# Exploring side-chain replacements in a minibinder for ATP synthase subunit delta

The target was ATP synthase subunit delta from Myxococcia.

Target sequence: MKSASVRVARRYARAVAQLCEAGNDGALVRATLDAVVAAMQGVPDALPYLANPTVPIADRRQVVTSVLDACNAQGTARNLVLLLLDKGRIAALPTVHREFNALLDLKTGRVEGSVAAAAALGEPALARLQALLGRMVGKQVLLTSSVDPDLIGGLVVRIGNTVYDASVANQLARLRQTLTAA

Starting binder sequence: QLLLLEKAKIKKENKEEYEKVFDKMSEDAIKALINYGGSKEKIKIELEVKEDKDYYYLKLTIKKN

Predicted starting complex, target first:
């Protein structure tokens, strides 16, 4: 049944996601699996060939390892793909990939916030600030900027109900200094 | 060398708990297979399901060869 097939794929996706938590490498594994799945789906006969039990396993493994090498796939991503092949479940790889990405999207999440600065922030400065805050909070941060001429110096950042204080101000002050000096 | 041992005793009428425990044990086995390079040569994994009239008995054993 379709639900049983998806349930099996979710087990692999959860297992990989848990390994990525420990290794802090979810972004790398996602990028690697994106490339591998794209390569296999870009050739319409590739996945049917790899899933065909009448094709000798050595031949199928050679094709899979060639794709993995071309994508520079290493570690968890490489071992997942080879495990799926060895278990006769390589056809599920696109489903495992989709479920894994969904798990990462839930964990990464997206939060909205605002920043007030004494002068307008350009788009490159805003993008760098979003990246910095994203690393600090462990989520994708989307900021709306505004100008507050009454600010004596620095930035005031609000994400959700949290206003970021002096520890963030030191990092933001370095970023602002870099942007104005460049 | 024993790496993981998980056991459960579950009443047969409790199908939801059976599936939850089976899924968790299966995920733990998959993590071990991925960590050891997709090869069973380095570890031995055994997921055993036994039953009597009223219960399921699940046992996951992961050992290093």
């Amino acid at each position: 049944m379709k639900s049983a097939s998806v349930r099996v794929a979710r087990r692999y996706a959860r297992a990989v996601a848990q390994l990525c938590e420990a290794g802090n490498d979810g972004a790398l594994v996602r990028a690697t699996l994106d490339a591998v799945v794209a390569a296999m789906q870009g050739v319409p006969d590739a996945l049917p060939y790899l899933a065909n039990p009448t094709v000798p396993i050595a031949d199928r493994r050679q094709v899979v390892t060639s794709v993995l090498d071309a994508c520079n796939a290493q570690g968890t991503a490489r071992n997942l793909v080879l495990l799926l092949l060895d278990k006769g479940r390589i056809a599920a790889l696109p489903t495992v990939h989709r479920e894994f990405n969904a798990l990462l999207d839930l964990k990464t999440g997206r939060v909205e916030g605002s920043v007030a600065a004494a002068a307008a922030l350009g788009e490159p400065a805003l993008a760098r600030l979003q990246a910095l805050l994203g690393r600090m909070v462990g989520k994708q941060v989307l900021l709306t900027s505004s100008v507050d001429p009454d600010l004596i110096g620095g930035l005031v950042v609000r994400i959700g109900n949290t206003v970021y204080d002096a520890s963030v101000a030191n990092q933001l002050a370095r970023l602002r200094q870099t942007l104005t000096a460049a | 060398q024993l790496l993981l041992l998980e056991k459960a005793k579950i009443k047969k009428e409790n199908k939801e708990e059976y599936e939850k425990v089976f899924d968790k044990m299966s995920e733990d086995a998959i993590k071990a297979l991925i960590n050891y390079g997709g090869s069973k040569e380095k570890i031995k994994i055994e997921l055993e399901v036994k039953e009597d009239k009223d219960y399921y008995y699940l046992k996951l054993t992961i050992k290093k060869n």

All structures and outcomes described here were predicted by a structural model and, however plausible, have not been verified by experiment.

## Step 1: F22Y, D23N and I34Y

The starting design served as the first reference, the best design so far, and received three replacements in its first helix. F22 had rested against target R11, and D23 had formed salt bridges with target R7 and R11. I34 had touched target L19, T76 and L80, with a backbone hydrogen bond to N79.

Predicted binding was much weaker. The variant could not be placed reliably on the target. Lost charge or crowding by a tyrosine might have been responsible, but the effects could not be separated.

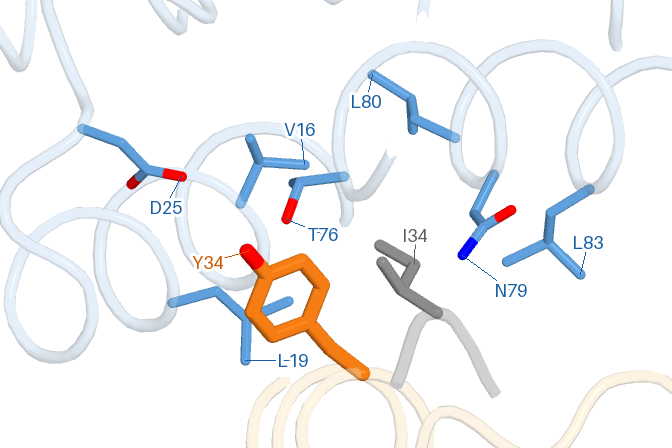
I34Y overlaid on the earlier pose near target L19, T76 and L80, with the old side chain gray, the new one orange and target residues blue. Throughout, dashed lines are the polar contacts of just the one model drawn; some don't hold up in repeat predictions, and the text doesn't count them.

## Step 2: D23Y, G37Q and G38N

Binder D23, the partner of target R7 and R11, became tyrosine, and two loop glycines gained side chains. G37 had grazed target N79, while G38 had made no lasting contact.

The variant was far inferior by the score, and its position was uncertain. Removing an acid from two arginines and restricting a flexible loop were both plausible causes.

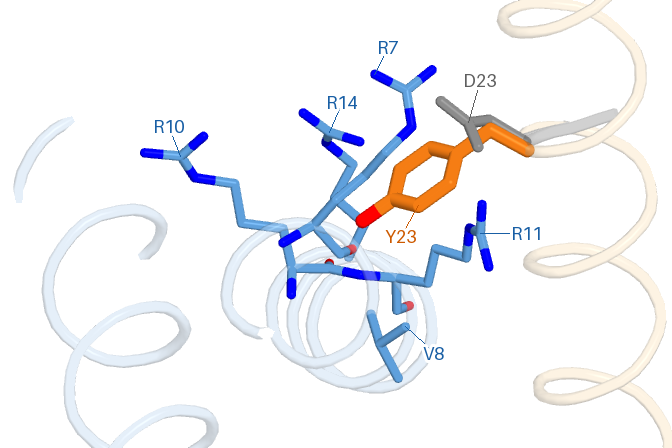
D23Y overlaid on the earlier pose near target R7 and R11.

## Step 3: K31N

In the binder helix, K31 had lain against target A15, Q18 and L19 and hydrogen-bonded to Q18.

With asparagine there, predicted binding was greatly reduced, and no dependable arrangement of the complex emerged. Lysine's longer side chain may have covered this patch better.

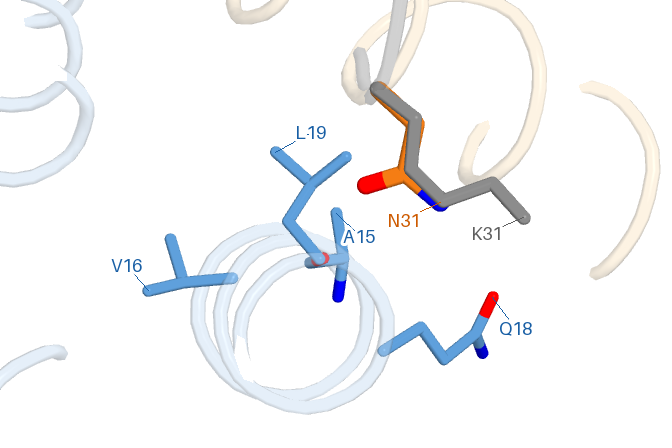
K31N overlaid on the earlier pose near target A15, Q18 and L19.

## Step 4: E27K

This replacement reversed a charge on the binder helix. E27 had touched target R11 and R14, forming a salt bridge with R14 and a hydrogen bond with Q18.

The modelled interface deteriorated sharply, leaving no trustworthy contacts to inspect. The two target arginines probably repelled the lysine.

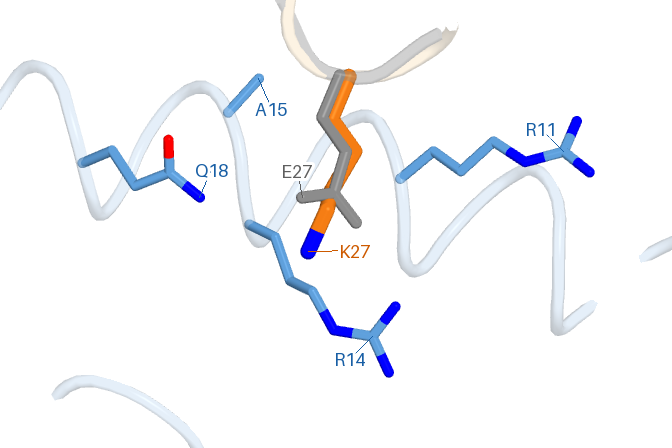
E27K overlaid on the earlier pose near target R11, R14 and Q18.

## Step 5: D23S

Binder D23 was now replaced alone, putting a small, neutral serine where the acid had bridged target R7 and R11.

Predicted binding was weaker. S23 only brushed target R11, both salt bridges disappeared, and binder E19 lost its packing against target R7. This suggested that the aspartate held both arginines in place, consistent with steps 1 and 2.

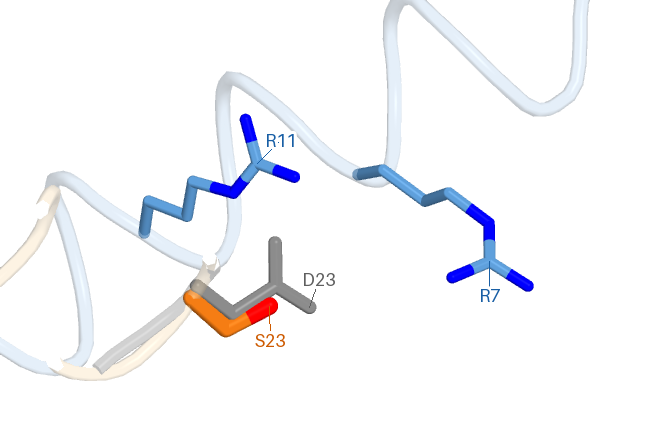
D23S beside target R7 and R11.

## Step 6: E19L

E19, earlier in the binder helix, had leaned against target R7 and formed a salt bridge with it.

The leucine variant was expected to be a much weaker binder, and the model found no convincing placement for it. A hydrocarbon side chain was probably a poor partner for the arginine's charged tip.

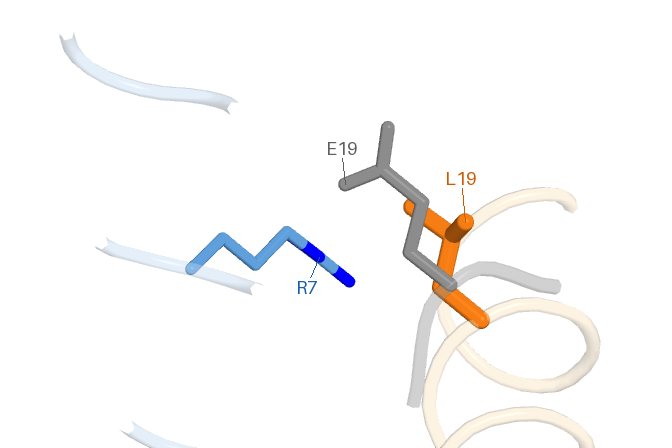
E19L beside target R7.

## Step 7: E19R

The same binder glutamate, paired with target R7, next became arginine.

Predicted binding was reduced, though less than with leucine. R19 still touched target R7 but brought like charges together, while binder S26 gained contact with target R11. The retained and added packing may have softened the cost of repulsion.

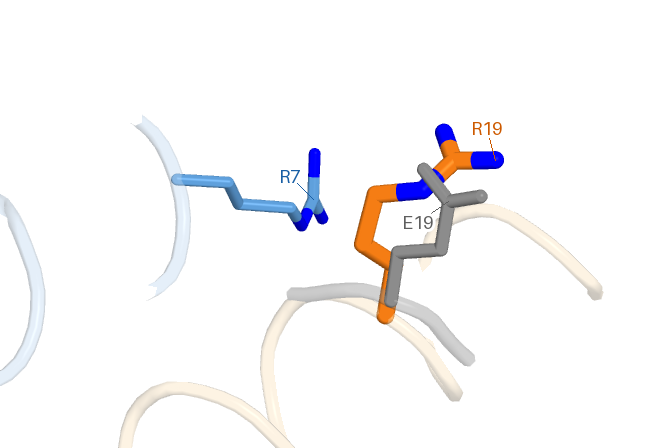
E19R beside target R7.

## Step 8: N35S, G37A and K40G

Binder helix residue N35 had made only glancing contact with target L19, as had loop residue G37 with target N79. K40, also in the loop, had no regular partner.

This combination was inferior by the score. S35 remained at the edge of target L19, A37 settled against target N79, and G40 stayed out of the interface. These contacts did not explain the decline.

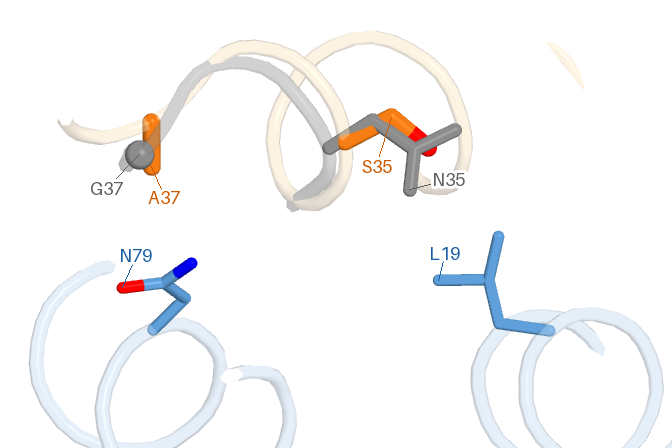
G37A and N35S near target N79 and L19.

## Step 9: S26D

S26, on the helix of the still unchanged reference, had only skimmed target R11.

Predicted binding was stronger with aspartate. D26 lay against target R11 and formed a salt bridge with it, and binder D23 gained packing against the same arginine. A second acid probably helped to secure that flexible, positive side chain. S26D was carried forward in the new reference.

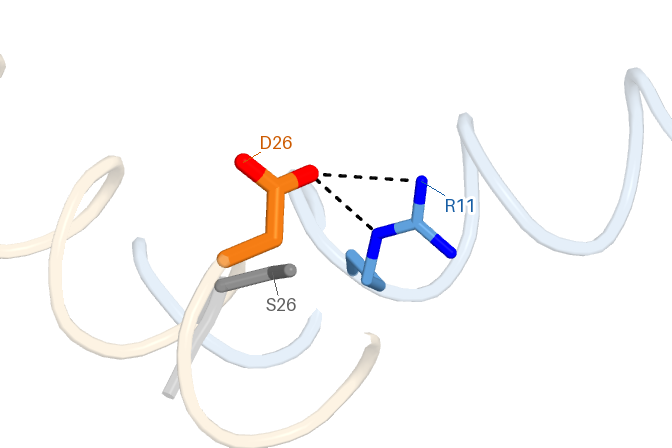
S26D beside target R11.

## Step 10: K31N

The replacement from step 3 recurred, now alongside D26. Binder K31 had still touched target A15, Q18 and L19, with a hydrogen bond to Q18.

The variant was expected to be a weaker binder than the reference. N31 touched target A15 and L19 and hydrogen-bonded to Q18 and the A15 backbone, but binder E27 lost its own bond to Q18. The shorter side chain may have gained its bonds at a neighbour's expense. The penalty was smaller than before, perhaps because D26 steadied the complex.

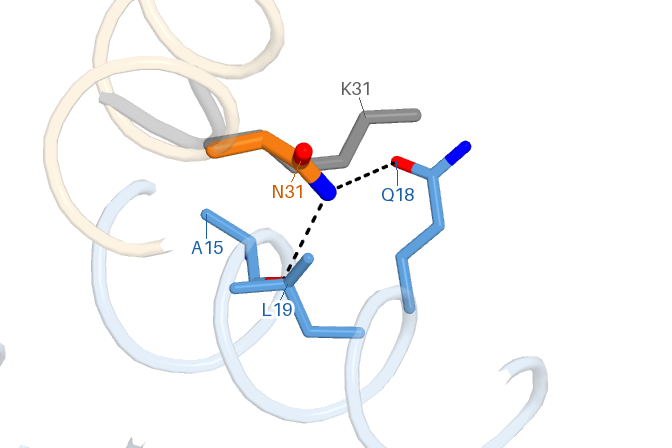
K31N beside target A15, Q18 and L19.

## Step 11: N35R, G37Y and K63E

In the reference, N35 had rested on target L19, and G37 had scarcely reached target N79. K63, on the binder's third strand, had no sustained target contact.

The modelled interface improved. Y37 spread across target N79, L82, L83 and D86 and hydrogen-bonded to D86, although binder I34 lost contact with L83. R35 still touched target L19, and E63 remained uninvolved. The tyrosine seemed the likeliest contributor, but this step did not isolate it. All three replacements entered the reference.

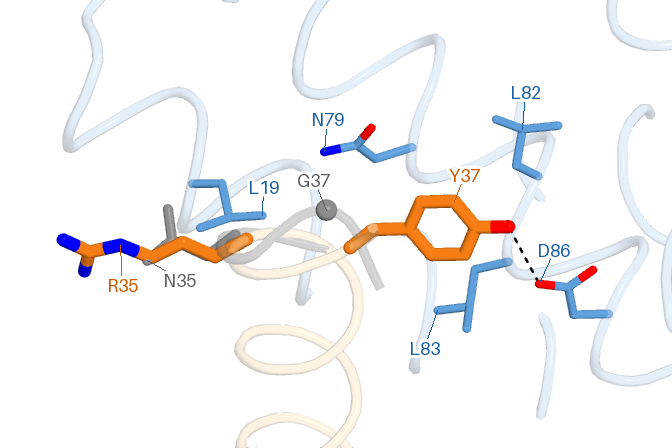
G37Y and N35R near target L19, N79, L82, L83 and D86.

## Step 12: Y37H

Histidine, a smaller aromatic residue, replaced the binder tyrosine that had spanned target N79, L82, L83 and D86.

Predicted binding was reduced. H37 kept contact with target N79 and L82 but lost L83 and D86, including the hydrogen bond. Binder I34 regained target L83, apparently without making up for the tyrosine's reach.

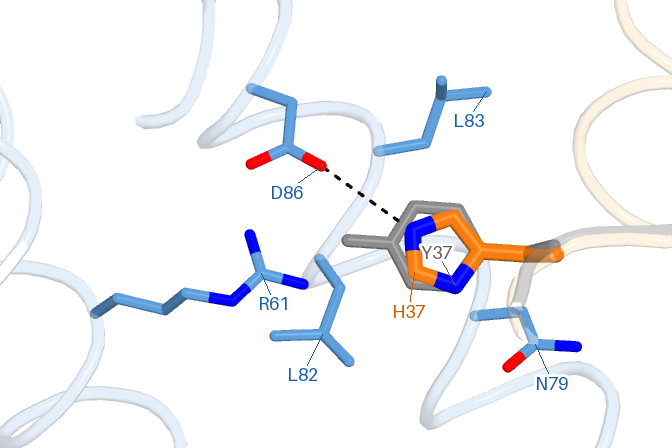
Y37H near target N79, L82, L83 and D86.

## Step 13: Y37I

Binder Y37, with its broad contact and hydrogen bond to target D86, was next exchanged for a branched, nonpolar residue.

Predicted binding was far weaker. I37 touched target N79, L82 and L83 but not D86. Together with step 12, this suggested that the site preferred a flat ring with a polar tip. Isoleucine's branching near the backbone may also have suited the loop poorly.

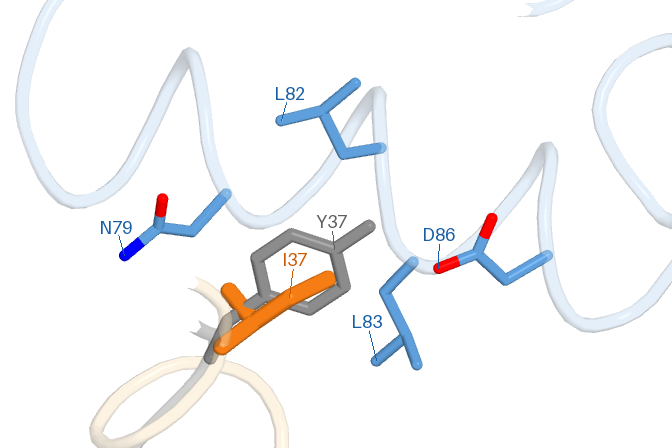
Y37I near target N79, L82, L83 and D86.

## Step 14: E19I, K31E and L33Q

Three binder helix positions changed. E19 had formed a salt bridge with target R7, K31 had contacted target A15, Q18 and L19, and L33 had touched target L83.

Predicted binding was essentially unchanged, and the reference was kept. I19 hardly reached target R7, and E31 retained the packing but not the hydrogen bond to target Q18. Q33 stayed against target L83 and added a hydrogen bond to K87. Gains and losses may have cancelled, or each may have been small.

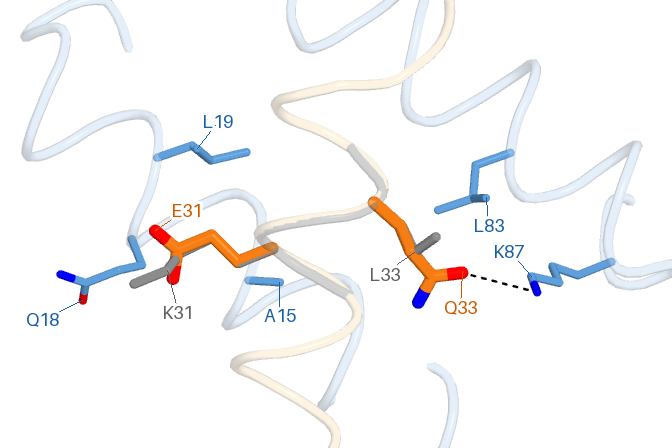
K31E and L33Q near target A15, Q18, L19, L83 and K87.

## Step 15: E19Q

Glutamine preserved the shape of binder E19 while removing the charge that had paired with target R7.

The variant was about equal by the score and was not retained. Q19 lay against target R7 without a salt bridge. Given steps 6 and 7, either a neutral polar residue was sufficient, or the interface had come to depend less on this position, as step 14 also suggested.

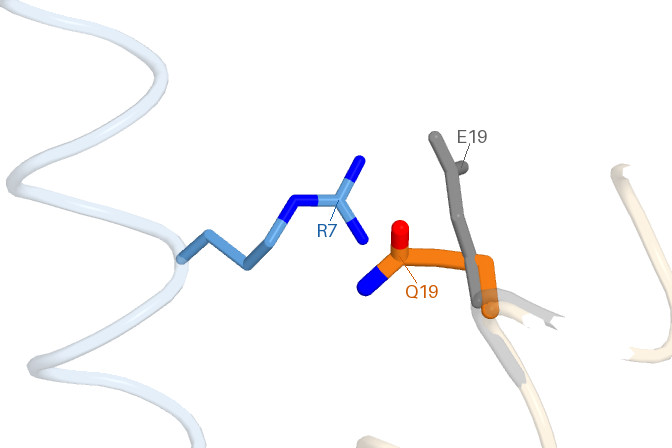
E19Q beside target R7.

## Step 16: A32L

A32 sat in the binder helix without any consistent target contact.

With leucine there, predicted binding was improved, and the variant became the reference. L32 did not engage the target either, and binder E27 lost its salt bridge with target R14, so the contacts did not account for the gain. Better packing within the binder was one possibility.

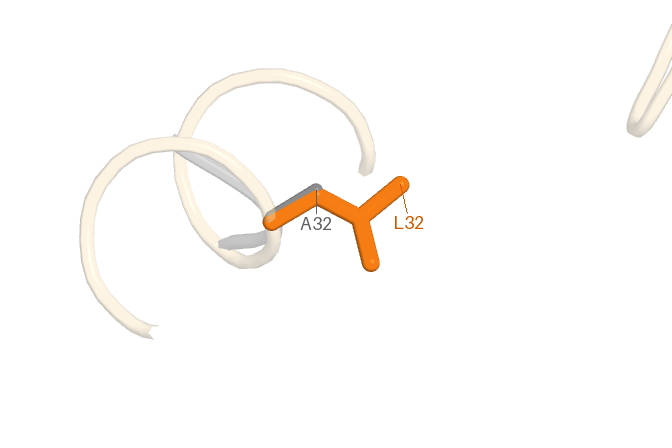
A32L, with no target residue close enough to be drawn.

## Step 17: L3F, E13K and V49E

These replacements fell in the binder's first strand, a loop and its second strand, respectively. None of the old residues had maintained contact with the target.

Predicted binding stayed about the same, so the reference stood. The new residues also remained outside the interface. Binder E19 lost its salt bridge with target R7, again at little apparent cost.

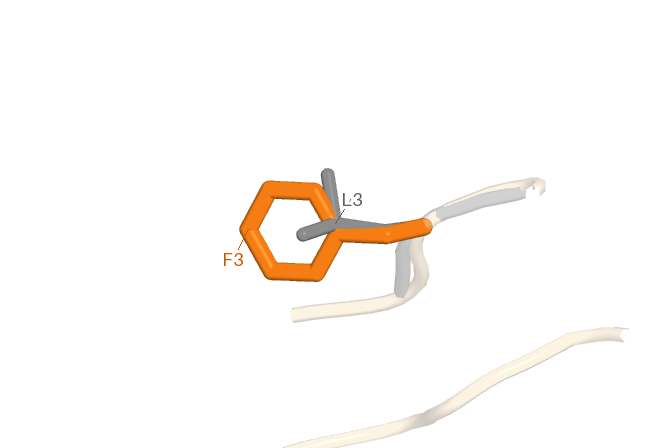
L3F, with no target residue close enough to be drawn.

## The final design and what the predictions favored

The best design came from step 16 and carried S26D, A32L, N35R, G37Y and K63E. It was expected to be a much stronger binder than the starting design, and its interface was modelled with confidence.

Final binder sequence: QLLLLEKAKIKKENKEEYEKVFDKMDEDAIKLLIRYYGSKEKIKIELEVKEDKDYYYLKLTIEKN

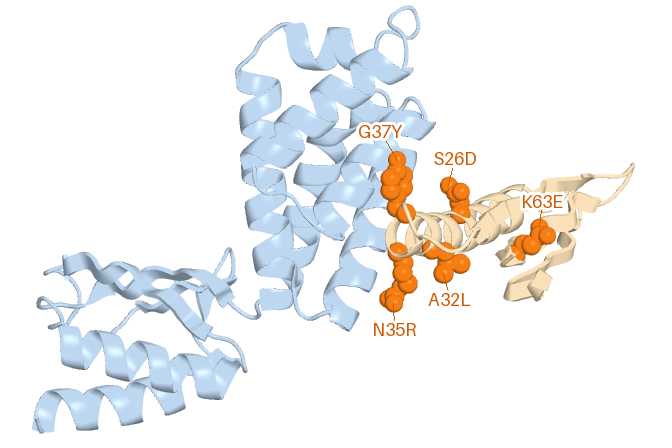
The final complex, with the target pale blue, the binder pale orange and side chains that differ from the start as orange spheres.

The predictions favored acidic binder residues facing target R7, R11 and R14: aspartates at 23 and 26, and glutamate at 27, which also hydrogen-bonded to target Q18. Position 19 accepted glutamate or, in the later design, glutamine.

Nonpolar contact came from binder I30 against target R11, Y12 and A15, and binder I34 against target L19, T76 and L80, although neither was varied alone. Binder L33 covered target L83, and a long side chain such as lysine at 31 suited target A15, Q18 and L19. In the loop, the predictions favored tyrosine at 37, reaching across target L82 and L83 to D86. Leucine at binder position 32 helped without a direct contact.

The binder changes to avoid, according to the model, were loss of the acid at 23, lysine at 27, asparagine at 31, histidine or isoleucine in place of tyrosine at 37 and, at least in the starting design, leucine or arginine at 19.